# Tuning a minibinder for a metal-sulfur cluster assembly factor

The target is a metal-sulfur cluster assembly factor from Gemmatimonadota.

Target sequence: MPHASGGRDRWSEPLPERPDDGDAALRAALDEVLDPELPISVMELGLVYGVAFRDGTASVDLTFTATACPCMDFIKQDVRDRIAMEPWVNSVEINEVWDPPWTTARISEAGRGKLKALGVGA

Starting binder sequence: PPVSSPEAYRRLFAEALARVERAAARGDRRAFRRLYREYRARLAPEYEDDLRAKFRILWEVIYIESQ

Here is the predicted structure of the unmutated complex.
């Protein structure tokens, strides 16, 4: 009689599946996307106001430190490219959000630490 | 001619950041303000707000919070 020890074959292994917490996985991926000018991630700079994963779509609410900067296209493309690398994501939506306006209070403690290191020199 | 492309701005900012780092290592607050004015003058108008925001970040984190 077959039983639990023989219940899984390699051909029956599940396909790569969505992580347990899709929002957390998206935030981790975004922490690898650097600002084009400052040596910290878009997460550390506080540009990501929200993430959501639903029905195969990753949605990112993204802001910027200044309005009307042509650099914004670089950030959007880098965010899109990084999230698209996740095999469980089918599509990416980038939503520009400007309210509330970004302020330096949104910079994470980790981001501040990296920027403070510039002031120490070596 | 004023810097007017995103690629040129990124390179210009990398130069500025290195100079800010050296000024900060000396505690030279006057150099920081001069660097801001210098780089603002070299940019097309559409980059001024980003430059100002990023220099404000560096000032606040390096000079105000590093105490």
């Amino acid at each position: 009689m077959p039983h639990a020890s023989g219940g899984r074959d390699r051909w029956s292994e599940p396909l790569p599946e969505r992580p347990d917490d899709g929002d957390a996985a998206l935030r981790a991926a975004l922490d690898e996307v650097l600002d084009p000018e400052l040596p910290i991630s878009v997460m550390e700079l506080g540009l990501v106001y929200g993430v959501a994963f639903r029905d195969g779509t990753a949605s990112v609410d993204l802001t910027f430190t200044a309005t009307a900067c042509p650099c914004m296209d670089f950030i959007k493309q880098d965010v899109r490219d990084r999230i698209a690398m996740e095999p469980w994501v089918n599509s990416v939506e980038i939503n520009e959000v400007w309210d509330p306006p970004w302020t330096t209070a949104r910079i994470s403690e980790a981001g501040r630490g990296k920027l403070k290191a510039l002031g120490v020199g070596a | 001619p004023p810097v007017s492309s995103p690629e040129a701005y990124r390179r210009l900012f990398a130069e500025a950041l290195a100079r800010v780092e050296r000024a900060a290592a000396r505690g030279d607050r006057r150099a920081f303000r001069r660097l801001y004015r210098e780089y603002r003058a070299r940019l097309a108008p559409e980059y001024e707000d980003d430059l100002r925001a990023k220099f404000r970040i560096l000032w606040e984190v390096i000079y105000i919070e590093s105490q």

All structures and binding outcomes here are computed predictions rather than measurements.

## 1. Variant L58F

Leu58, in the binder's third helix, rests against target Leu38. Placed in the starting design, L58F shifts predicted binding unfavorably. The model cannot place this binder with confidence, so crowding by the larger ring is only a guess. The starting sequence remains the working design.

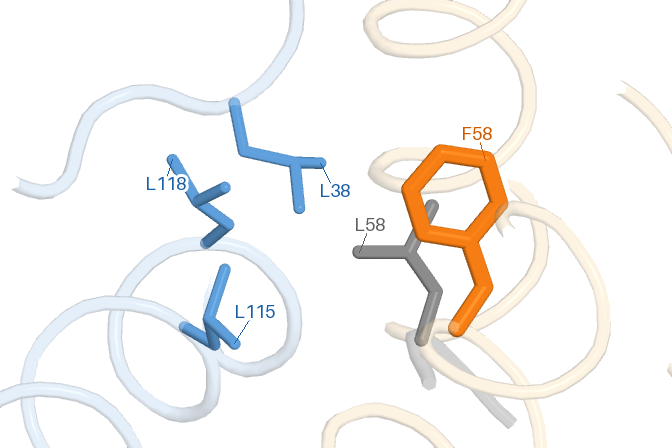
L58F, with the old side chain in gray, the new one in orange, and target Leu38, Leu115 and Leu118 in blue. These views use one predicted model apiece and draw its polar contacts as dashes; a bond that most other predictions lack is treated as absent in the text.

## 2. Variant D50H

Binder Asp50, also in helix 3, hydrogen-bonds to target Thr65 and touches Cys69, with its negative charge close to that of target Glu37. Given D50H, the binder will likely bind far better.

His50 gives up the Thr65 bond, hydrogen-bonds to Glu37 and lies against target Cys69 and Pro70. Binder Tyr9 also gains a hydrogen bond to Glu37, although a few packing contacts elsewhere disappear. Replacing charge repulsion with hydrogen bonding probably explains the gain. D50H enters the working design.

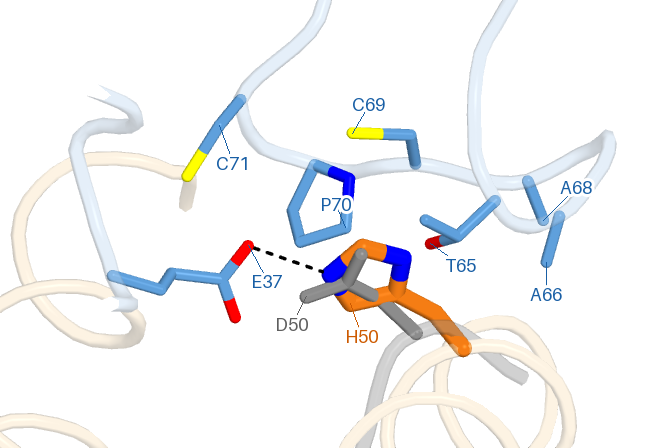
D50H among target residues including Glu37, Thr65, Cys69 and Pro70.

## 3. Variant Y47F

Tyr47 sits in a binder loop, against target Pro70. Removing its hydroxyl with Y47F seems not to matter for predicted binding. Phe47 keeps the proline contact, suggesting that the ring does the work here. The working design retains tyrosine.

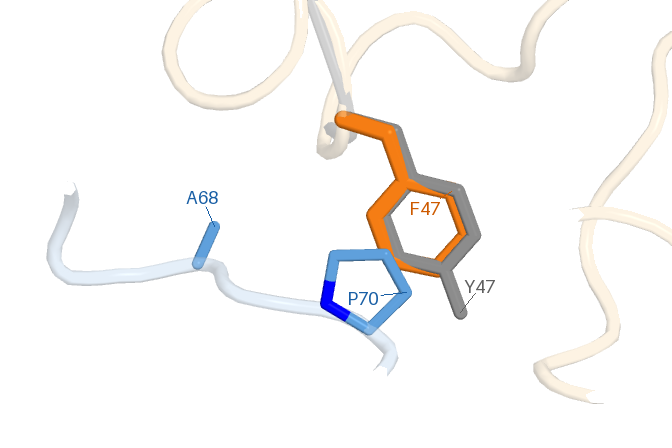
Y47F beside target Ala68 and Pro70.

## 4. Variant F13V

From the binder's first helix, Phe13 covers target Glu37 and Leu38. In the working design, F13V shifts modelled binding sharply for the worse. Val13 reaches only Glu37, and binder Tyr9 and Lys54 lose some of their packing too. The large ring may both fill this space and support its neighbors, and it stays.

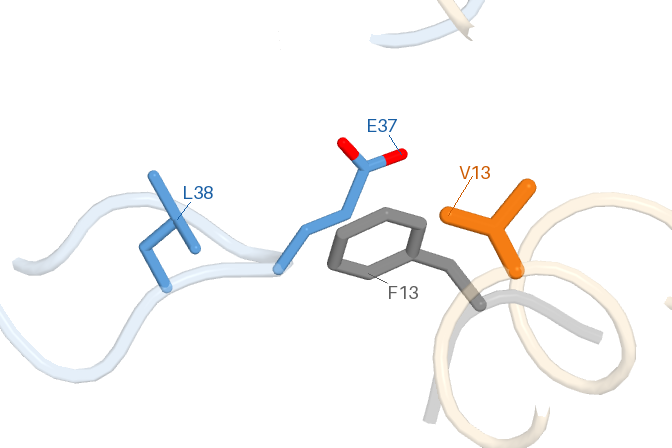
F13V next to target Glu37 and Leu38.

## 5. Variant P6E

Binder Pro6, early in helix 1, leans on target Phe74. With P6E, the binder is expected to bind less well. Glu6 contacts target Pro70 and Cys71 instead of Phe74, and a flexible, charged side chain probably suits this largely nonpolar patch less than compact proline does. The mutation is dropped.

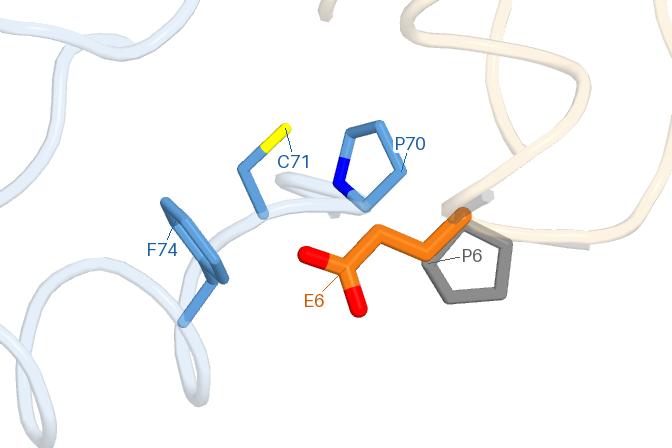
P6E with target Pro70, Cys71 and Phe74.

## 6. Variant K54Q

Lys54, in binder helix 3, forms salt bridges with target Asp35 and Glu37 and also touches Leu38 and Thr65. K54Q seems to hurt predicted binding. Gln54 hydrogen-bonds to Glu37 and Thr65, but these neutral interactions apparently cannot replace a positive charge facing an acidic loop. Lysine is kept.

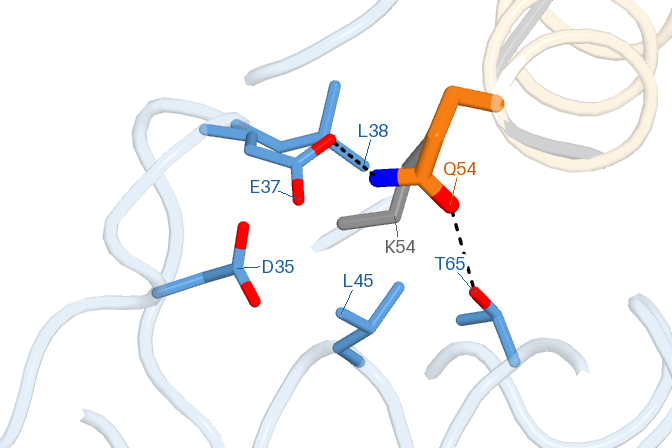
K54Q facing target Asp35, Glu37, Leu38, Leu45 and Thr65.

## 7. Variant A53S

Binder Ala53, in helix 3, sits against target Thr65. Introducing A53S shifts computed binding favorably. Ser53 preserves that contact and adds a hydrogen bond to the threonine, while binder Glu65 gains packing against target Lys116. The hydroxyl plausibly helps by supplying a polar partner with little extra bulk. A53S joins D50H in the working design.

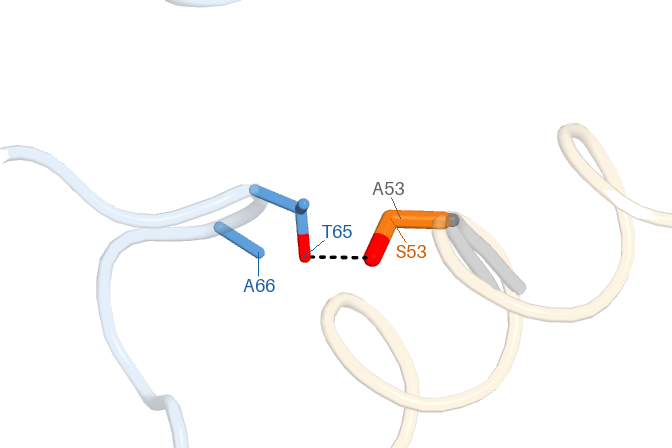
A53S alongside target Thr65 and Ala66.

## 8. Variant E60S

Farther along helix 3, binder Glu60 touches target Thr104 and hydrogen-bonds to it. If the binder receives E60S, it will likely bind far worse. Ser60 makes no lasting contact with the target, and binder Glu65 loses its packing and salt bridge with target Lys116. Serine can form hydrogen bonds but appears too short to span this gap, so Glu60 stays.

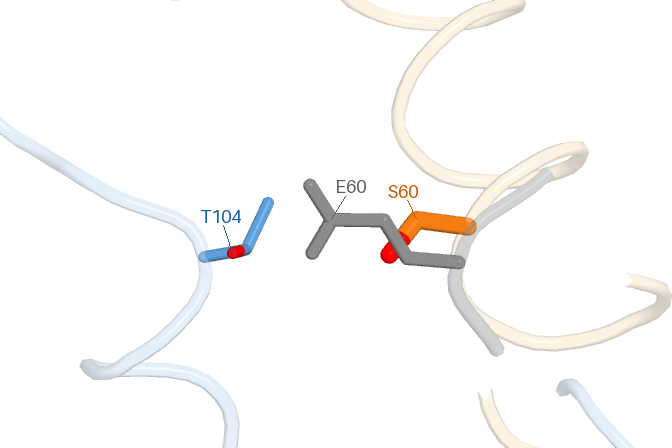
E60S and target Thr104.

## 9. Variant H50N

Binder His50 hydrogen-bonds to target Glu37 and packs against it, Cys69 and Pro70. H50N appears to make little difference to modelled binding. Asn50 retains the hydrogen bond and the Cys69 and Pro70 contacts. This suggests that the position needs a hydrogen-bond donor without negative charge more than it needs a ring. The working design keeps histidine.

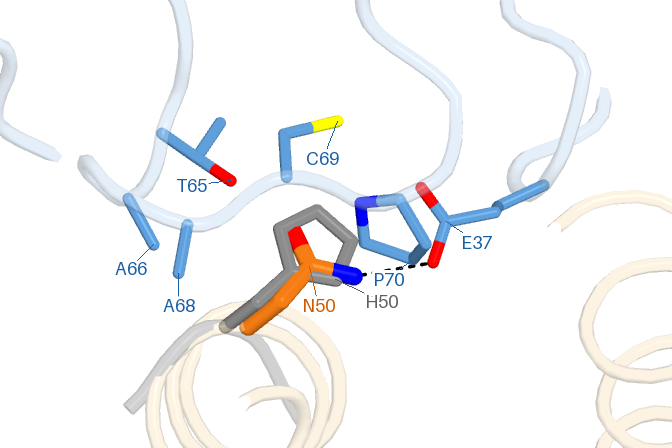
H50N among target residues including Glu37, Cys69 and Pro70.

## 10. Variant P6W

P6W puts a large aromatic group where binder Pro6 meets target Phe74. The mutation moves predicted binding in an unfavorable direction. Trp6 touches target Pro36 and Cys71 as well as Phe74, but binder Tyr9 loses contact with target Pro70 and Cys71, and binder Arg10 with Cys71. Its bulk seems to win contacts at its neighbors' expense. Proline remains.

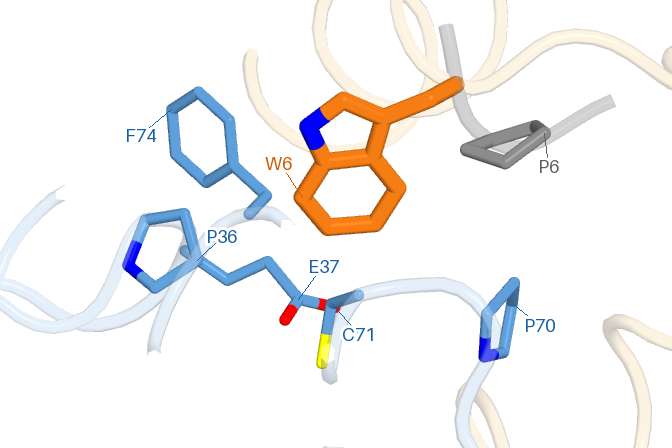
P6W with target Pro36, Glu37, Pro70, Cys71 and Phe74.

## 11. Variant K54E

K54E reverses the charge of binder Lys54, the salt-bridge partner of target Asp35 and Glu37. A binder carrying it is expected to bind much worse. Glu54 still touches target Leu38 but brings negative charge close to both acids, and binder Tyr9 loses its hydrogen bond to Glu37. Repulsion on top of lost attraction would explain why this costs more than glutamine. The mutation is set aside.

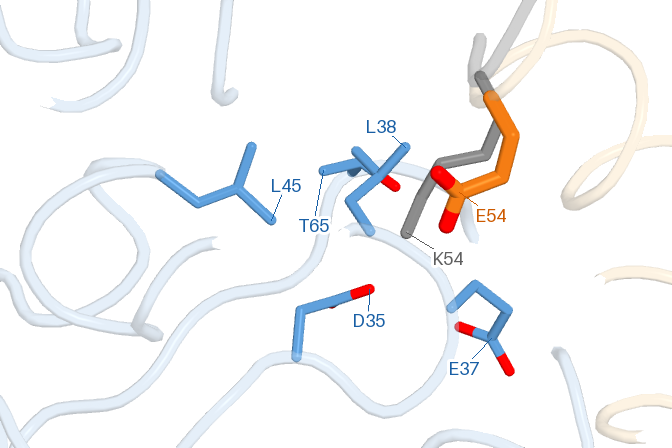
K54E opposite target Asp35, Glu37, Leu38, Leu45 and Thr65.

## 12. Variant E21V

Glu21, in binder helix 1, lies against Leu118 on a target helix. E21V seems to help predicted binding greatly.

Val21 keeps the Leu118 contact. Nearby, binder Arg22 now reaches target Ala122 and binder Ala25 meets target Gly119, while farther away binder Arg10 regains target Pro36. A small hydrophobic side chain is probably a better neighbor for leucine than a charged one, and may let the helix settle closer. E21V is carried forward with D50H and A53S.

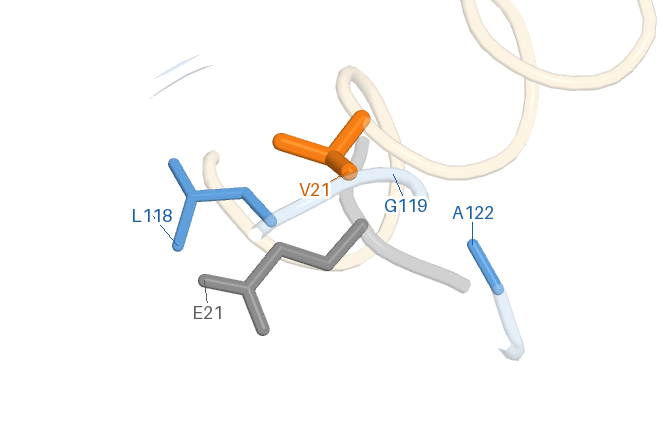
E21V near target Leu118, Gly119 and Ala122.

## 13. Variant E7F

Binder Glu7, in helix 1, contacts target Phe74. Added to the working design, E7F leaves computed binding about where it was. Phe7 also touches Phe74, while binder Tyr47 loses contact with target Cys69. Pairing aromatic rings brings no evident benefit here, and the contacts do not show why. Glu7 is retained.

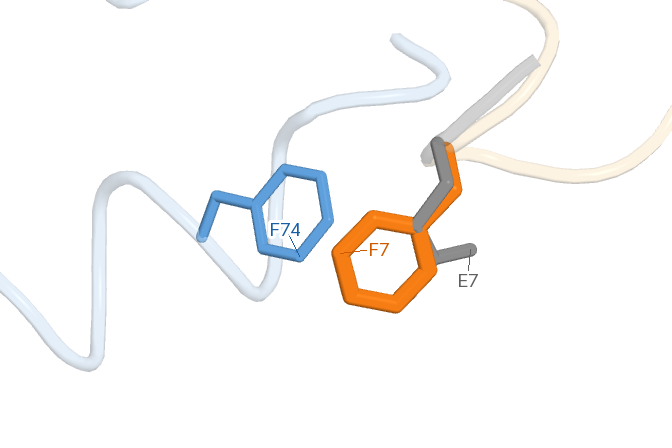
E7F beside target Phe74.

## 14. Variant L58F in the updated design

Binder Leu58 still rests on target Leu38, now in a design carrying E21V, D50H and A53S. Given L58F, this binder will likely bind far worse. Phe58 keeps the Leu38 contact, but binder Pro6, Arg10 and Arg22 lose target Phe74, Pro36 and Ala122, respectively. The larger ring may act as a wedge that disturbs the seating of helix 1. Leucine stays.

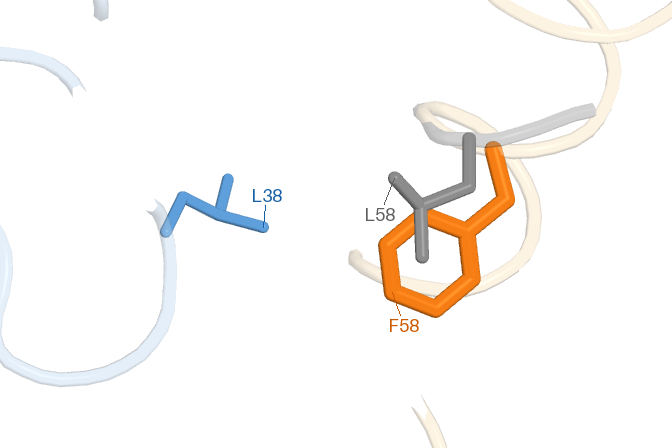
L58F against target Leu38.

## 15. Variant K54I

Besides pairing with target Asp35 and Glu37, binder Lys54 packs along Glu37, Leu38 and Thr65. The hydrophobic replacement K54I appears to weaken modelled binding. Ile54 still touches Glu37 and Leu38 but forms no salt bridges, and binder Phe13 loses Leu38. Together with the glutamine and glutamate variants, this points to a need for positive charge. The working design is unchanged.

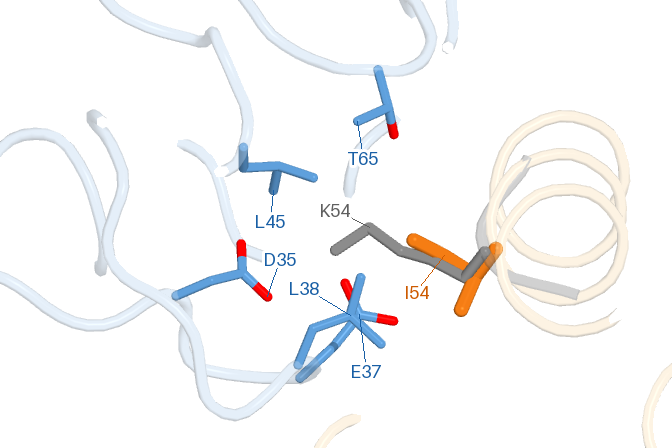
K54I with target Asp35, Glu37, Leu38, Leu45 and Thr65.

## 16. Variant F13R

F13R places a positive charge where binder Phe13 covers target Glu37 and Leu38. It shifts predicted binding unfavorably. Arg13 only grazes target Pro36 and Glu37, and binder Lys54 loses packing against target Glu37 and Thr65. Having an acid nearby apparently does not make up for losing the ring's fit against Leu38. Phe13 is kept.

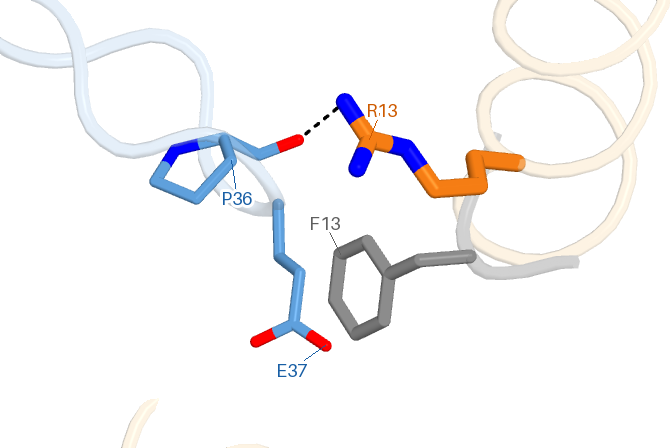
F13R near target Pro36 and Glu37, with the old binder laid onto the new pose.

## 17. Variant F13T

F13T swaps the same binder ring, lying over target Glu37 and Leu38, for a small polar side chain. With this mutation, the binder is expected to bind far worse. Thr13 touches only Glu37, and binder Pro6 loses target Phe74. Every replacement tried at position 13 gives up Leu38, which suggests that this hydrophobic contact matters. F13T is not adopted.

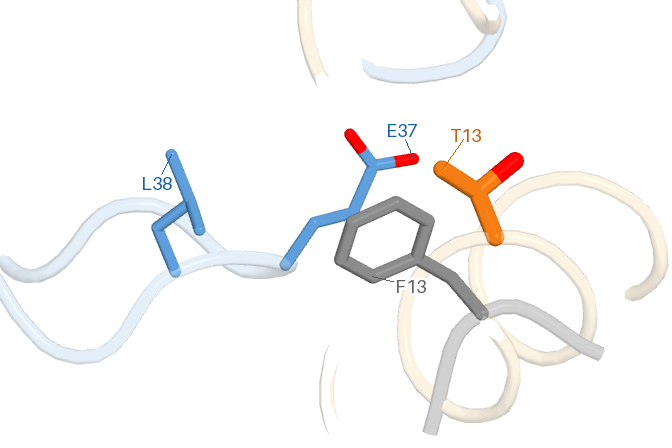
F13T beside target Glu37 and Leu38.

## The final design

The best design overall carries E21V, D50H and A53S. It is predicted to bind far better than the start, and its interface is modelled with confidence.

Final binder sequence: PPVSSPEAYRRLFAEALARVVRAAARGDRRAFRRLYREYRARLAPEYEDHLRSKFRILWEVIYIESQ

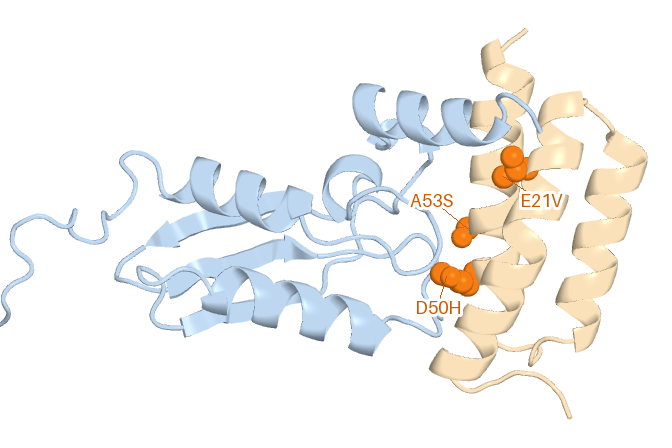
The whole final complex, with the target in pale blue, the binder in pale orange and the side chains that differ from the start as orange spheres.

## What this target wants from a binder

The predictions favor a binder that meets both the charged and the nonpolar parts of the target loop bearing Asp35, Glu37 and Leu38. On the binder, that means positive lysine at 54, a hydrogen-bond donor such as histidine or asparagine at 50, a large hydrophobic ring at 13 and moderately sized leucine at 58.

Around this center, they favor a small hydroxyl at binder position 53 for target Thr65, the reach of glutamate at 60 for target Thr104, a small hydrophobic residue at 21 for target Leu118 and compact proline at 6 for target Phe74. Binder positions 7 and 47 tolerate phenylalanine. Binder Tyr9, Arg10, Ile57, Val61 and Glu65 also line the interface, but their preferences are untested.

The predictions argue against negative charge at binder positions 50 and 54, a neutral residue at 54, short side chains at 13 and 60, arginine at 13, and extra bulk at 6 and 58.